Side-chain recognition between an antibody Fv and ribosomal protein L7Ae

The target was ribosomal protein L7Ae from Clostridium, or possibly one domain of it, with the sequence: MNNKFYNFLNITRKSGNVLIGYNKCEDAIKHGKMKLVMMTEDLSQNSKDKFTKYCYDRDITIIRDMDKEELNAYLCSKEIKIIGITDENMSNKLLDLWRTTNN

The site considered here combined helical surfaces with a loop and part of a strand, and it mixed acidic, basic and nonpolar side chains. The binder was an antibody Fv, whose variable domains began as: VH: EVQLLESGGGLVQPGGSLRLSCAASGFNIRPYAQSWVRQAPGKGLEWVSAISFSGDETYYADSVKGRFTISRDNSKNTLYLQMNSLRDEDTAVYYCAKGLQAIGPHSLRDWGQGTLVTVSS VL: DIQMTQSPSSLSASVGDRVTITCQASQDIGKYVNWYQQRPGKAPKLLIFEASLLRTGVPSRFSGSGSGTDFTFTISSLQPEDIATYYCQQSDDYPLTFGQGTKLEIK

Here is the predicted structure of the unmutated complex.
């Protein structure tokens, strides 16, 4: 478990740079605000395909297959399946820390 | 407009060295993994190397491992391929390409137009 | 390394024909297959990513399907501008690997 990733995710959230949920992420993507989209492994295939295509069309970086239970535990929620990061520098830091988690 | 422009190709003798550059414009390379792909005359596509967004992870095809070094300079928005100990079979058009994933294997969404490397005595 | 076996190596068809190209992976790669079009003298262009997702701006006559080891690329009604070489490529693991290519010609 990578506490550094989730600690920085909470810092990013407190700064107002994390969007949570399908509708907020879709809106931010369409308005050009999104820098990074992260999806849990259990997001429906239709939703995965839709957001993957949105991101490919708009040159937005994607992480898929986040552990749902781990993400929701750190965000104190039960039902989060998709989040988005709107700050470029914070998204880059999260990506660096995510690499460590997957290794 | 997203553009990738390769440079640094040319004629070089076997055993020689060459450094390829890929300058990006219209976007910031920083969040993306990038690859070099080559195509020998009349042949198919062969992936050569990839680098993660930070430069911390690098990957090479077996045919170039130990001879080629991929690197990036995010402040200059540029990807590099240092090619040493060049061989006849390295003759190809070299493309730089990027996907959308910051690390790991990726689709190649955007491509440059390529630069020709000819290795001949 | 994951080998991608693409067939046929060349194909000749008439305008309006349905064209099918297949690609077989040496192991289960999920949906992580991409399809590229390369016109003579040009850089490759991504048409389809993750087996079936059509890049915006690519005509709807192009499609892809499959998962696991067997993948299919289809042109529903061949057009004169579709003369190109087509490649599949897996993006499941390094080294990234391409099929051998399919050269498509129009009769």
């Amino acid at each position: 478990m990578n506490n550094k990733f989730y600690n920085f995710l909470n810092i990013t959230r407190k700064s107002g740079n994390v969007l949570i949920g399908y509708n907020k992420c879709e809106d931010a993507i369409k308005h050009g605000k999104m820098k990074l989209v992260m999806m849990t492994e259990d997001l429906s295939q239709n939703s995965k395909d839709k957001f993957t295509k949105y991101c490919y069309d708009r040159d937005i970086t994607i992480i898929r297959d986040m552990d749902k239970e781990e993400l929701n535990a750190y965000l104190c929620s039960k039902e989060i399946k998709i989040i988005g990061i709107t700050d470029e520098n914070m998204s880059n830091k999260l990506l660096d820390l995510w690499r460590t988690t997957n290794n | 407009e997203v553009q990738l422009l390769e440079s640094g190709g040319g004629l070089v003798q076997p055993g020689g060295s060459l450094r390829l550059s890929c300058a990006a414009s219209g976007f910031n390379i920083r969040p993306y993994a990038q690859s070099w792909v080559r195509q020998a005359p009349g042949k198919g596509l062969e992936w050569v190397s990839a680098i993660s967004f930070s430069g911390d992870e690098t990957y090479y095809a077996d045919s170039v491992k130990g001879r080629f070094t991929i690197s990036r300079d995010n402040s200059k928005n540029t990807l590099y391929l240092q090619m040493n100990s060049l061989r006849d079979e390295d003759t190809a058009v070299y493309y730089c390409a990027k996907g959308l994933q910051a690390i790991g294997p990726h689709s190649l969404r955007d491509w440059g137009q390529g630069t020709l490397v000819t290795v001949s005595s | 390394d994951i080998q991608m076996t693409q067939s046929p190596s060349s194909l000749s068809a008439s305008v309006g024909d349905r064209v099918t190209i297949t690609c077989q992976a040496s192991q289960d790669i999920g949906k992580y297959v991409n399809w590229y079009q390369q016109r003579p003298g040009k850089a490759p262009k991504l048409l389809i990513f993750e087996a079936s997702l059509l890049r915006t701006g690519v005509p709807s006559r192009f499609s892809g399907s499959g998962s696991g080891t067997d993948f299919t690329f289809t042109i529903s009604s061949l057009q004169p501008e579709d003369i190109a070489t087509y490649y599949c490529q897996q993006s499941d693991d390094y080294p990234l690997t391409f099929g051998q290519g399919t050269k498509l010609e129009i009769k």

All structures were computed, as was every verdict on whether binding rose, fell or held; nothing was measured. In each round, a script made replacements in the parent, the best design up to that point. Residues are numbered sequentially along each chain, not by an antibody convention.

1. The first round made heavy-chain L100G in CDR-H3. The starting design could not be placed reliably on the target, so the leucine had no assignable partners. For the L100G variant, predicted binding deteriorated, and the parent was retained. The variant's placement was also uncertain. Glycine may have loosened the loop, but no contacts were available to support that reading.

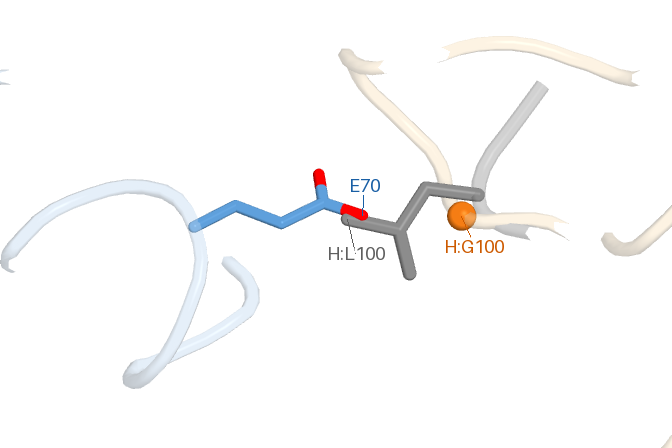
Heavy-chain L100G is shown with the old binder laid onto the new pose, the old residue in gray, the new in orange and target Glu70 in blue. Only one of the repeated predictions is pictured each time, with dashes for its possible hydrogen bonds; the text follows the consensus of the predictions, so the two can differ.

2. Heavy-chain K98R and R109F were made together in CDR-H3, where neither original residue had dependable contacts. Given this pair, the model expected diminished binding, and both were dropped. The complex remained ill defined, so the effect of exchanging one cation for another could not be separated from that of trading a cation for an aromatic ring.

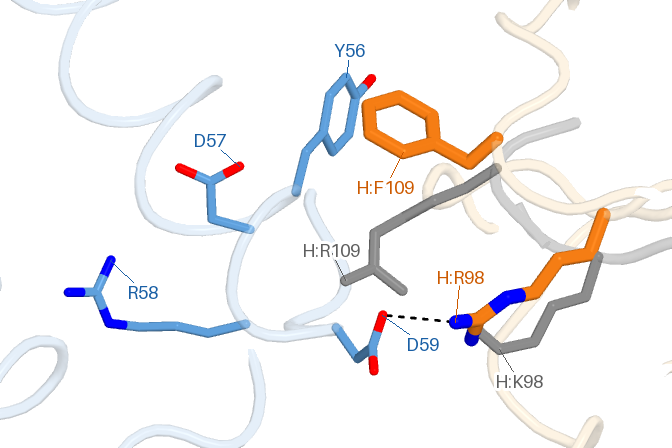
Heavy-chain R109F and K98R are shown with target Tyr56, Asp57, Arg58 and Asp59.

3. Heavy-chain L100K put a flexible, charged side chain in place of the CDR-H3 leucine, whose partners were still unknown. Where L100K was made, computed affinity slipped, and the starting design stayed the parent. No trustworthy binding geometry emerged to explain the loss.

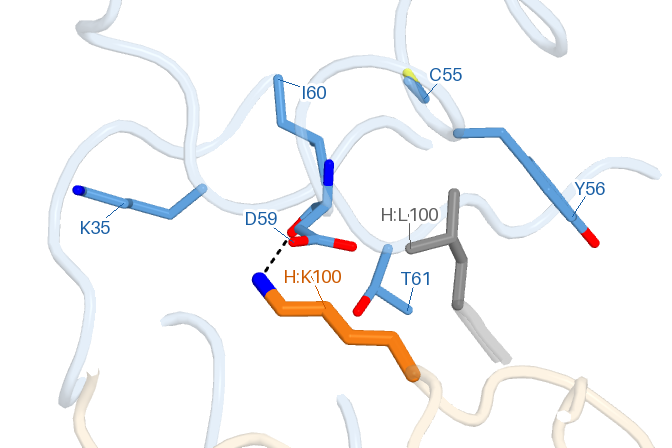
Heavy-chain L100K is shown with target Lys35, Cys55, Tyr56, Asp59, Ile60 and Thr61.

4. Heavy-chain P31R replaced a CDR-H1 proline that likewise had no assignable contacts. Put simply, P31R was predicted to make the binder stick more tightly, and the variant became the parent. The complex was now well defined, with the arginine hydrogen-bonded to the backbone of target Lys35 and to target Thr61, Ser91 and Asn92. Proline cannot donate hydrogen bonds, whereas arginine carries several donors on a long arm, which plausibly anchored the Fv at this polar patch.

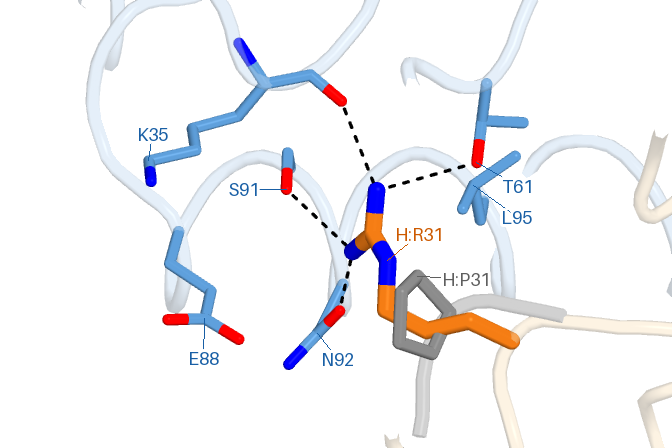
Heavy-chain P31R is shown with target Lys35, Thr61, Glu88, Ser91, Asn92 and Leu95.

5. Heavy-chain R31E reversed the charge of the residue that bonded to target Lys35, Thr61, Ser91 and Asn92. Introducing R31E gave a steep decline in predicted binding, so arginine stayed. The Fv no longer had a reliable position on the target. A carboxylate presumably could not stand in for the arginine's donors, and it may also have been repelled by nearby target Glu88.

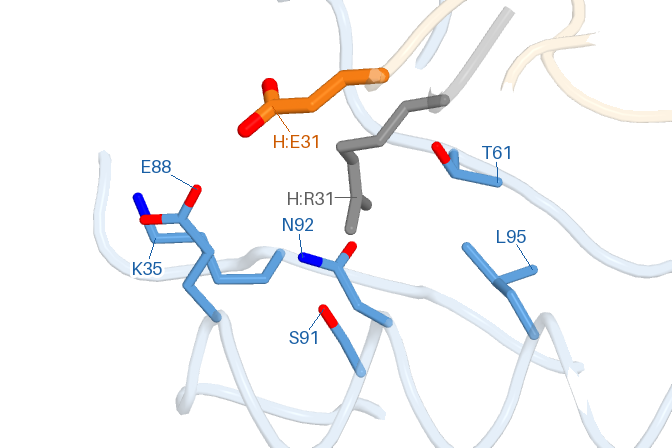
Heavy-chain R31E is shown with target Lys35, Thr61, Glu88, Ser91, Asn92 and Leu95.

6. Heavy-chain R109S was paired with light-chain L54T in CDR-L2. The arginine had formed a salt bridge with target Asp59 and hydrogen bonds to the backbone of target Tyr56 and Asp57; the leucine's backbone had bonded to target Lys53. The variant's modelled interaction kept roughly the strength of the parent's, and the pair was not adopted. Threonine preserved the backbone bond, while serine made no lasting contact. An unfavorable approach of heavy-chain Asp110 to target Asp59 also disappeared, perhaps offsetting the lost bridge.

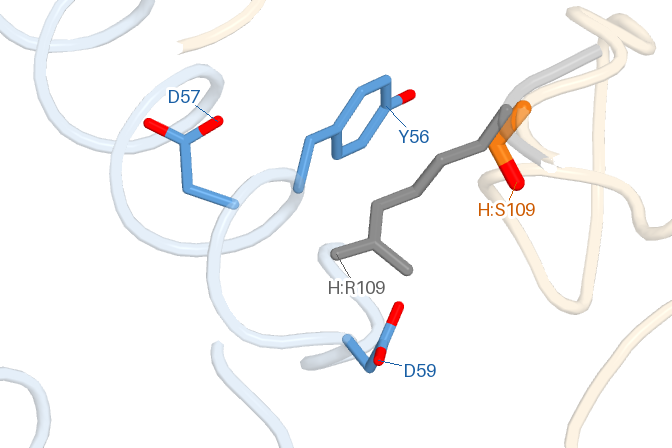
Heavy-chain R109S is shown with target Tyr56, Asp57 and Asp59.

7. This round combined heavy-chain F53L in CDR-H2 with light-chain R55S in CDR-L2. The phenylalanine had rested against target Leu95 and Arg99, and the arginine had only grazed target Lys53 and Asp57. For this variant, binding was predicted to deteriorate, and the parent stood. Leucine merely brushed target Arg99. Serine gained packing and a hydrogen bond with target Tyr56, but light-chain Thr56 lost its bond to target Lys53. Either the missing ring or the missing charge could have been responsible.

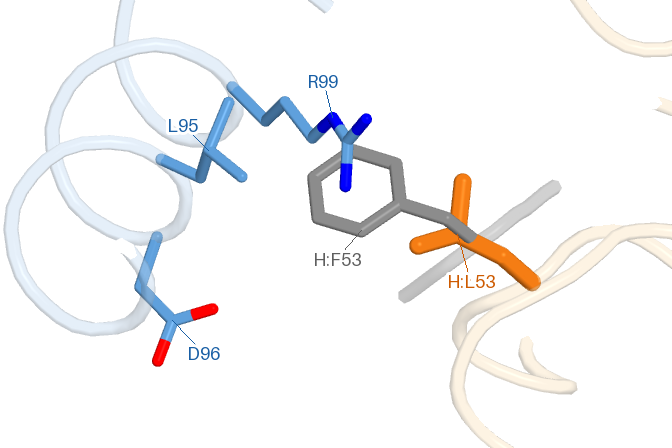
Heavy-chain F53L is shown with target Leu95, Asp96 and Arg99.

8. Heavy-chain R31L put a hydrocarbon side chain where arginine had bonded to target Lys35, Thr61, Ser91 and Asn92. Given R31L, the model expected diminished binding, and the replacement was discarded. Leucine made only glancing contact with target Glu88 and Asn92, and heavy-chain Arg30 ceased to pack against the latter. Together with the proline and glutamate results, this suggested that the patch rewarded reach and hydrogen-bond donation.

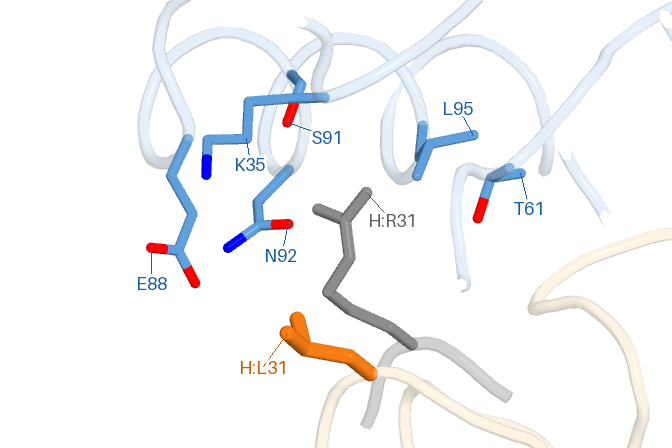
Heavy-chain R31L is shown with target Lys35, Thr61, Glu88, Ser91, Asn92 and Leu95.

9. Light-chain R55D placed an acid where arginine had lightly touched target Lys53 and Asp57. Where R55D was made, computed affinity fell sharply, and the parent was kept. The variant could not be positioned with confidence. The arginine's slight contacts did not explain so large an effect; aspartate may have been repelled by target Asp57 or may have altered the shape of CDR-L2.

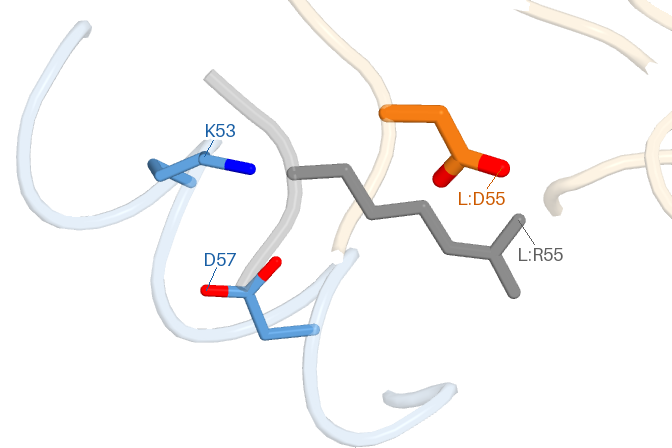
Light-chain R55D is shown with target Lys53 and Asp57.

10. Heavy-chain R109K came with light-chain K31R in CDR-L1. The heavy-chain arginine had engaged target Asp59 and the backbone of target Tyr56 and Asp57, while the light-chain lysine had formed a salt bridge with target Asp49. Put simply, the pair made the binder stick more tightly in the prediction, and both replacements were carried forward. Each new residue repeated its predecessor's interactions, so the contacts did not account for the gain. A better match of side-chain length was possible, but neither replacement could be credited alone.

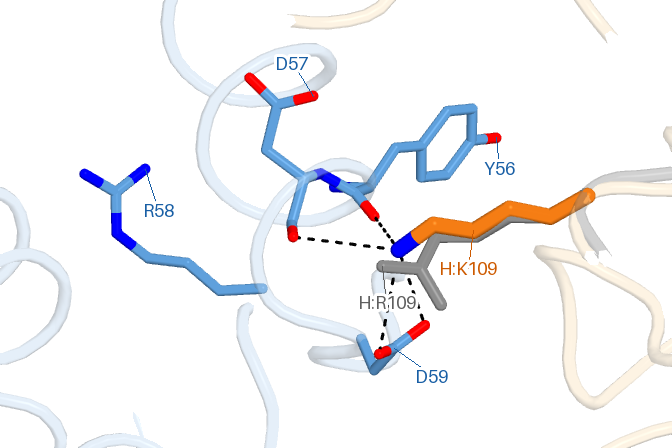
Heavy-chain R109K is shown with target Tyr56, Asp57, Arg58 and Asp59.

11. Heavy-chain S54G removed a CDR-H2 serine that had hydrogen-bonded to target Arg99. Introducing S54G gave no appreciable shift in predicted binding, and serine was retained. Glycine had no persistent contact with the target. The serine's bond was probably worth little, as is common where water can take over a surface hydrogen bond.

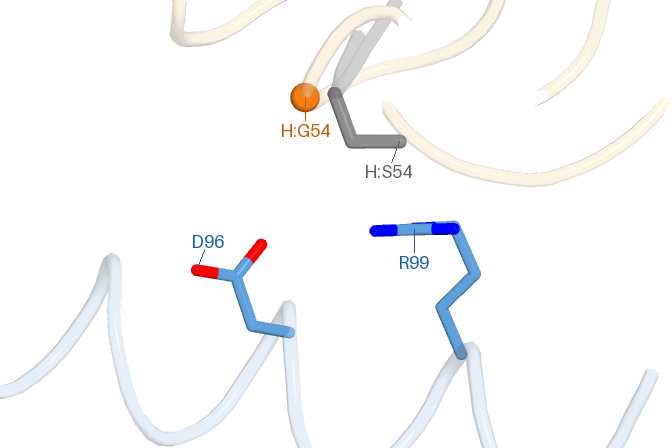
Heavy-chain S54G is shown with target Asp96 and Arg99.

12. Heavy-chain K109Y replaced the lysine that bridged to target Asp59 and bonded to the backbone of target Tyr56 and Asp57. The variant's modelled interaction lost strength against the parent, and it was set aside. The new ring packed against target Tyr56, and heavy-chain Arg31 gained a bond to target Thr61. However, target Asp59 lost its backbone bond with heavy-chain Tyr32 and its salt bridge with heavy-chain Lys98, along with the unfavorable approach of heavy-chain Asp110. Since serine had been tolerated here in round 6, aromatic bulk disturbing these neighbors seemed a likelier cause than lost charge alone.

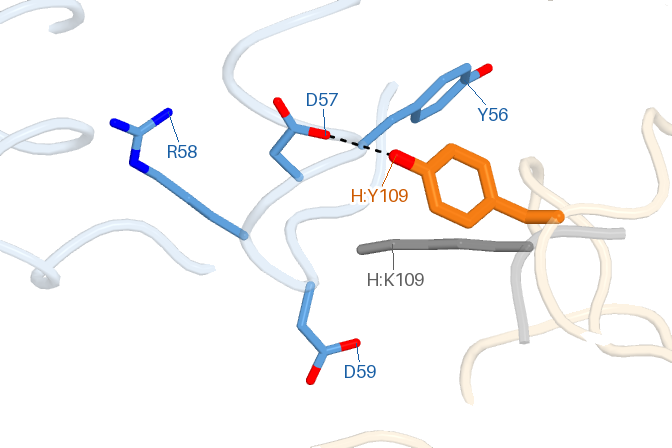
Heavy-chain K109Y is shown with target Tyr56, Asp57, Arg58 and Asp59.

13. Heavy-chain A102L enlarged a CDR-H3 residue that had scarcely reached target Thr61. For the A102L variant, computed binding deteriorated, so alanine remained. Leucine settled against target Ile62, but adjacent heavy-chain Gln101 gave up both its hydrogen bond and its packing with target Tyr56. The larger side chain apparently made its contact at the price of displacing its neighbor.

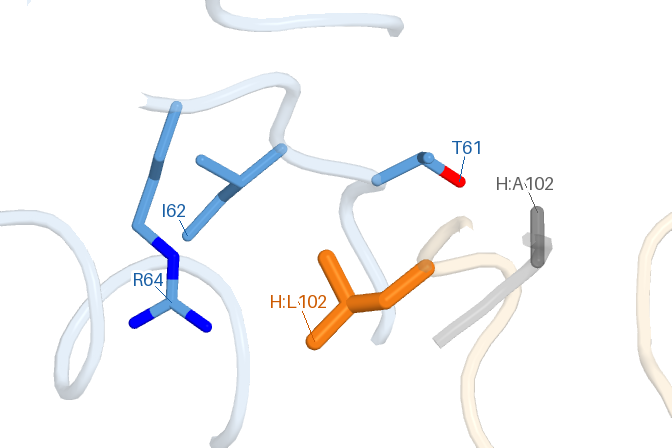
Heavy-chain A102L is shown with target Thr61, Ile62 and Arg64.

14. Heavy-chain L100A shortened the CDR-H3 leucine, which in this parent lay against target Tyr56. Given L100A, the model expected improved binding, and the variant became the parent. Alanine still packed against that ring. Heavy-chain Gln101 exchanged its hydrogen bond to target Tyr56 for bonds to the backbone of target Ile60 and Ile62, and it also packed against target Thr61. A methyl group may have let the loop seat more closely without glycine's flexibility or lysine's length and charge, although those two had been tried in a different parent.

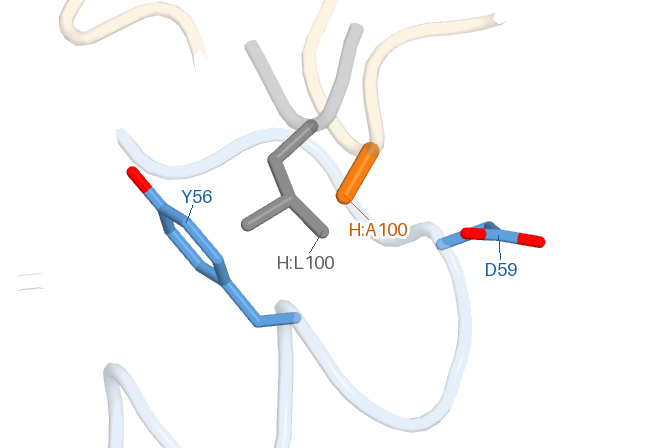
Heavy-chain L100A is shown with target Tyr56 and Asp59.

15. Heavy-chain P105E replaced a CDR-H3 proline that leaned on target Arg64 and bonded through its backbone to target Tyr56. Where P105E was made, predicted affinity slipped, and proline was kept. Glutamate hydrogen-bonded to target Tyr56 but formed no bridge with target Arg64. Heavy-chain Gln101 lost its bond to the backbone of target Ile60 while gaining other contacts with target Asp59 and Ile60. Heavy-chain Arg31 and Phe53 also lost packing with target Glu88 and Asp96, respectively. Proline's rigidity had probably helped to seat the wider interface.

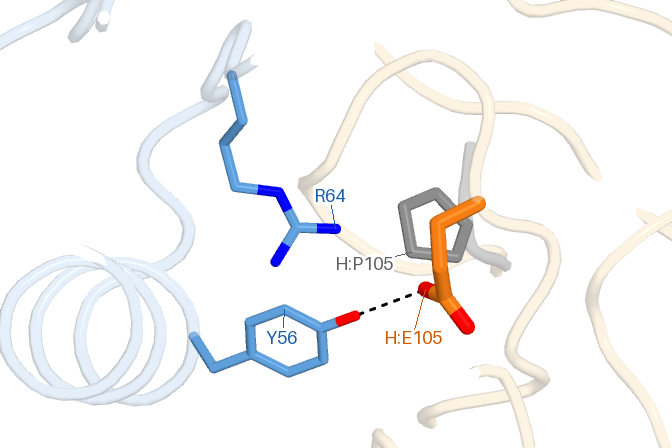
Heavy-chain P105E is shown with target Tyr56 and Arg64.

16. Heavy-chain R30K altered a CDR-H1 arginine that packed against target Asn92 and formed a salt bridge with target Asp96. Introducing R30K brought essentially no shift in computed binding, and the parent was unchanged. Lysine held neither contact steadily, which suggested that these interactions contributed little or that a positive charge nearby sufficed.

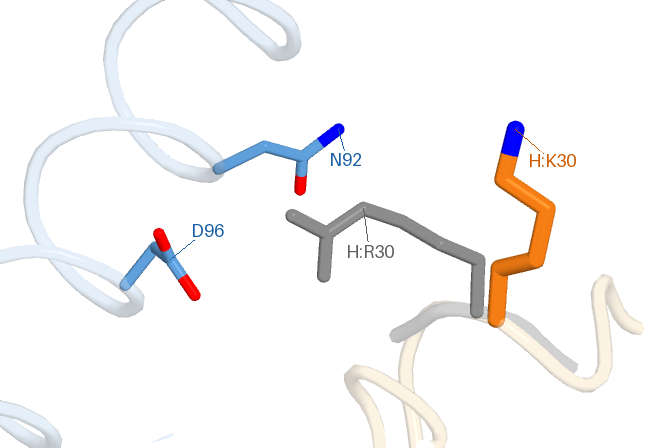
Heavy-chain R30K is shown with target Asn92 and Asp96.

17. Heavy-chain K98Y replaced the CDR-H3 lysine that formed a salt bridge with target Asp59. The variant's modelled interaction lost much strength against the parent, and lysine stayed. Tyrosine still hydrogen-bonded to target Asp59. A bulky, neutral donor was presumably a poor substitute for a cation, particularly with heavy-chain Asp110 close to the same carboxylate.

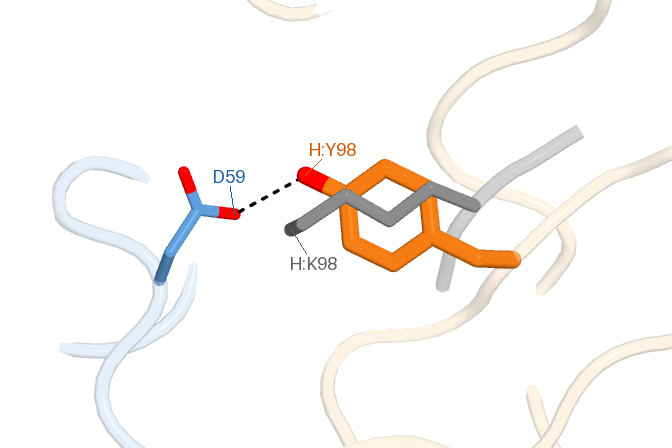
Heavy-chain K98Y is shown with target Asp59.

The best design overall was that of round 14, carrying heavy-chain P31R, L100A and R109K with light-chain K31R. It was predicted to bind far better than the starting design, through a confidently modelled interface. Its sequence was: VH: EVQLLESGGGLVQPGGSLRLSCAASGFNIRRYAQSWVRQAPGKGLEWVSAISFSGDETYYADSVKGRFTISRDNSKNTLYLQMNSLRDEDTAVYYCAKGAQAIGPHSLKDWGQGTLVTVSS VL: DIQMTQSPSSLSASVGDRVTITCQASQDIGRYVNWYQQRPGKAPKLLIFEASLLRTGVPSRFSGSGSGTDFTFTISSLQPEDIATYYCQQSDDYPLTFGQGTKLEIK

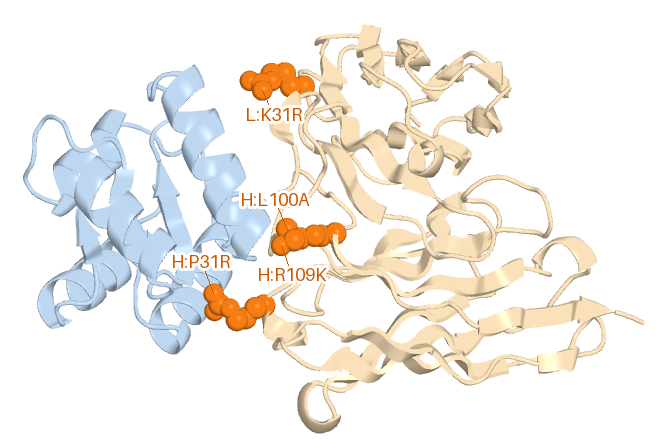
The whole final complex is shown with the target in pale blue, the binder in pale orange and the side chains that differ from the start as orange spheres.

Against this target, the predictions favored long, cationic hydrogen-bond donors in two places. Heavy-chain position 31 did best with arginine, reaching the backbone of target Lys35 and the polar patch at target Ser91 and Asn92. Target Asp59 was best served by lysine at heavy-chain position 98. Lysine at heavy-chain position 109 engaged the same acid, although its advantage appeared only together with light-chain Arg31, which faced target Asp49.

The predictions also favored small or rigid residues in the middle of CDR-H3: alanine at heavy-chain positions 100 and 102 and proline at 105, which apparently let heavy-chain Gln101 bond to the backbone of target Ile60 and Ile62. They supported keeping light-chain Arg55 despite its sparse contacts and, less certainly, the ring of heavy-chain Phe53 against target Leu95 and Arg99. Heavy-chain positions 30 and 54 tolerated the modest replacements tried. The choices predicted to weaken binding were an acid at heavy-chain position 31 or 105 or light-chain position 55, leucine at heavy-chain position 31 or 102, glycine or lysine at heavy-chain position 100, and an aromatic ring in place of either lysine beside target Asp59.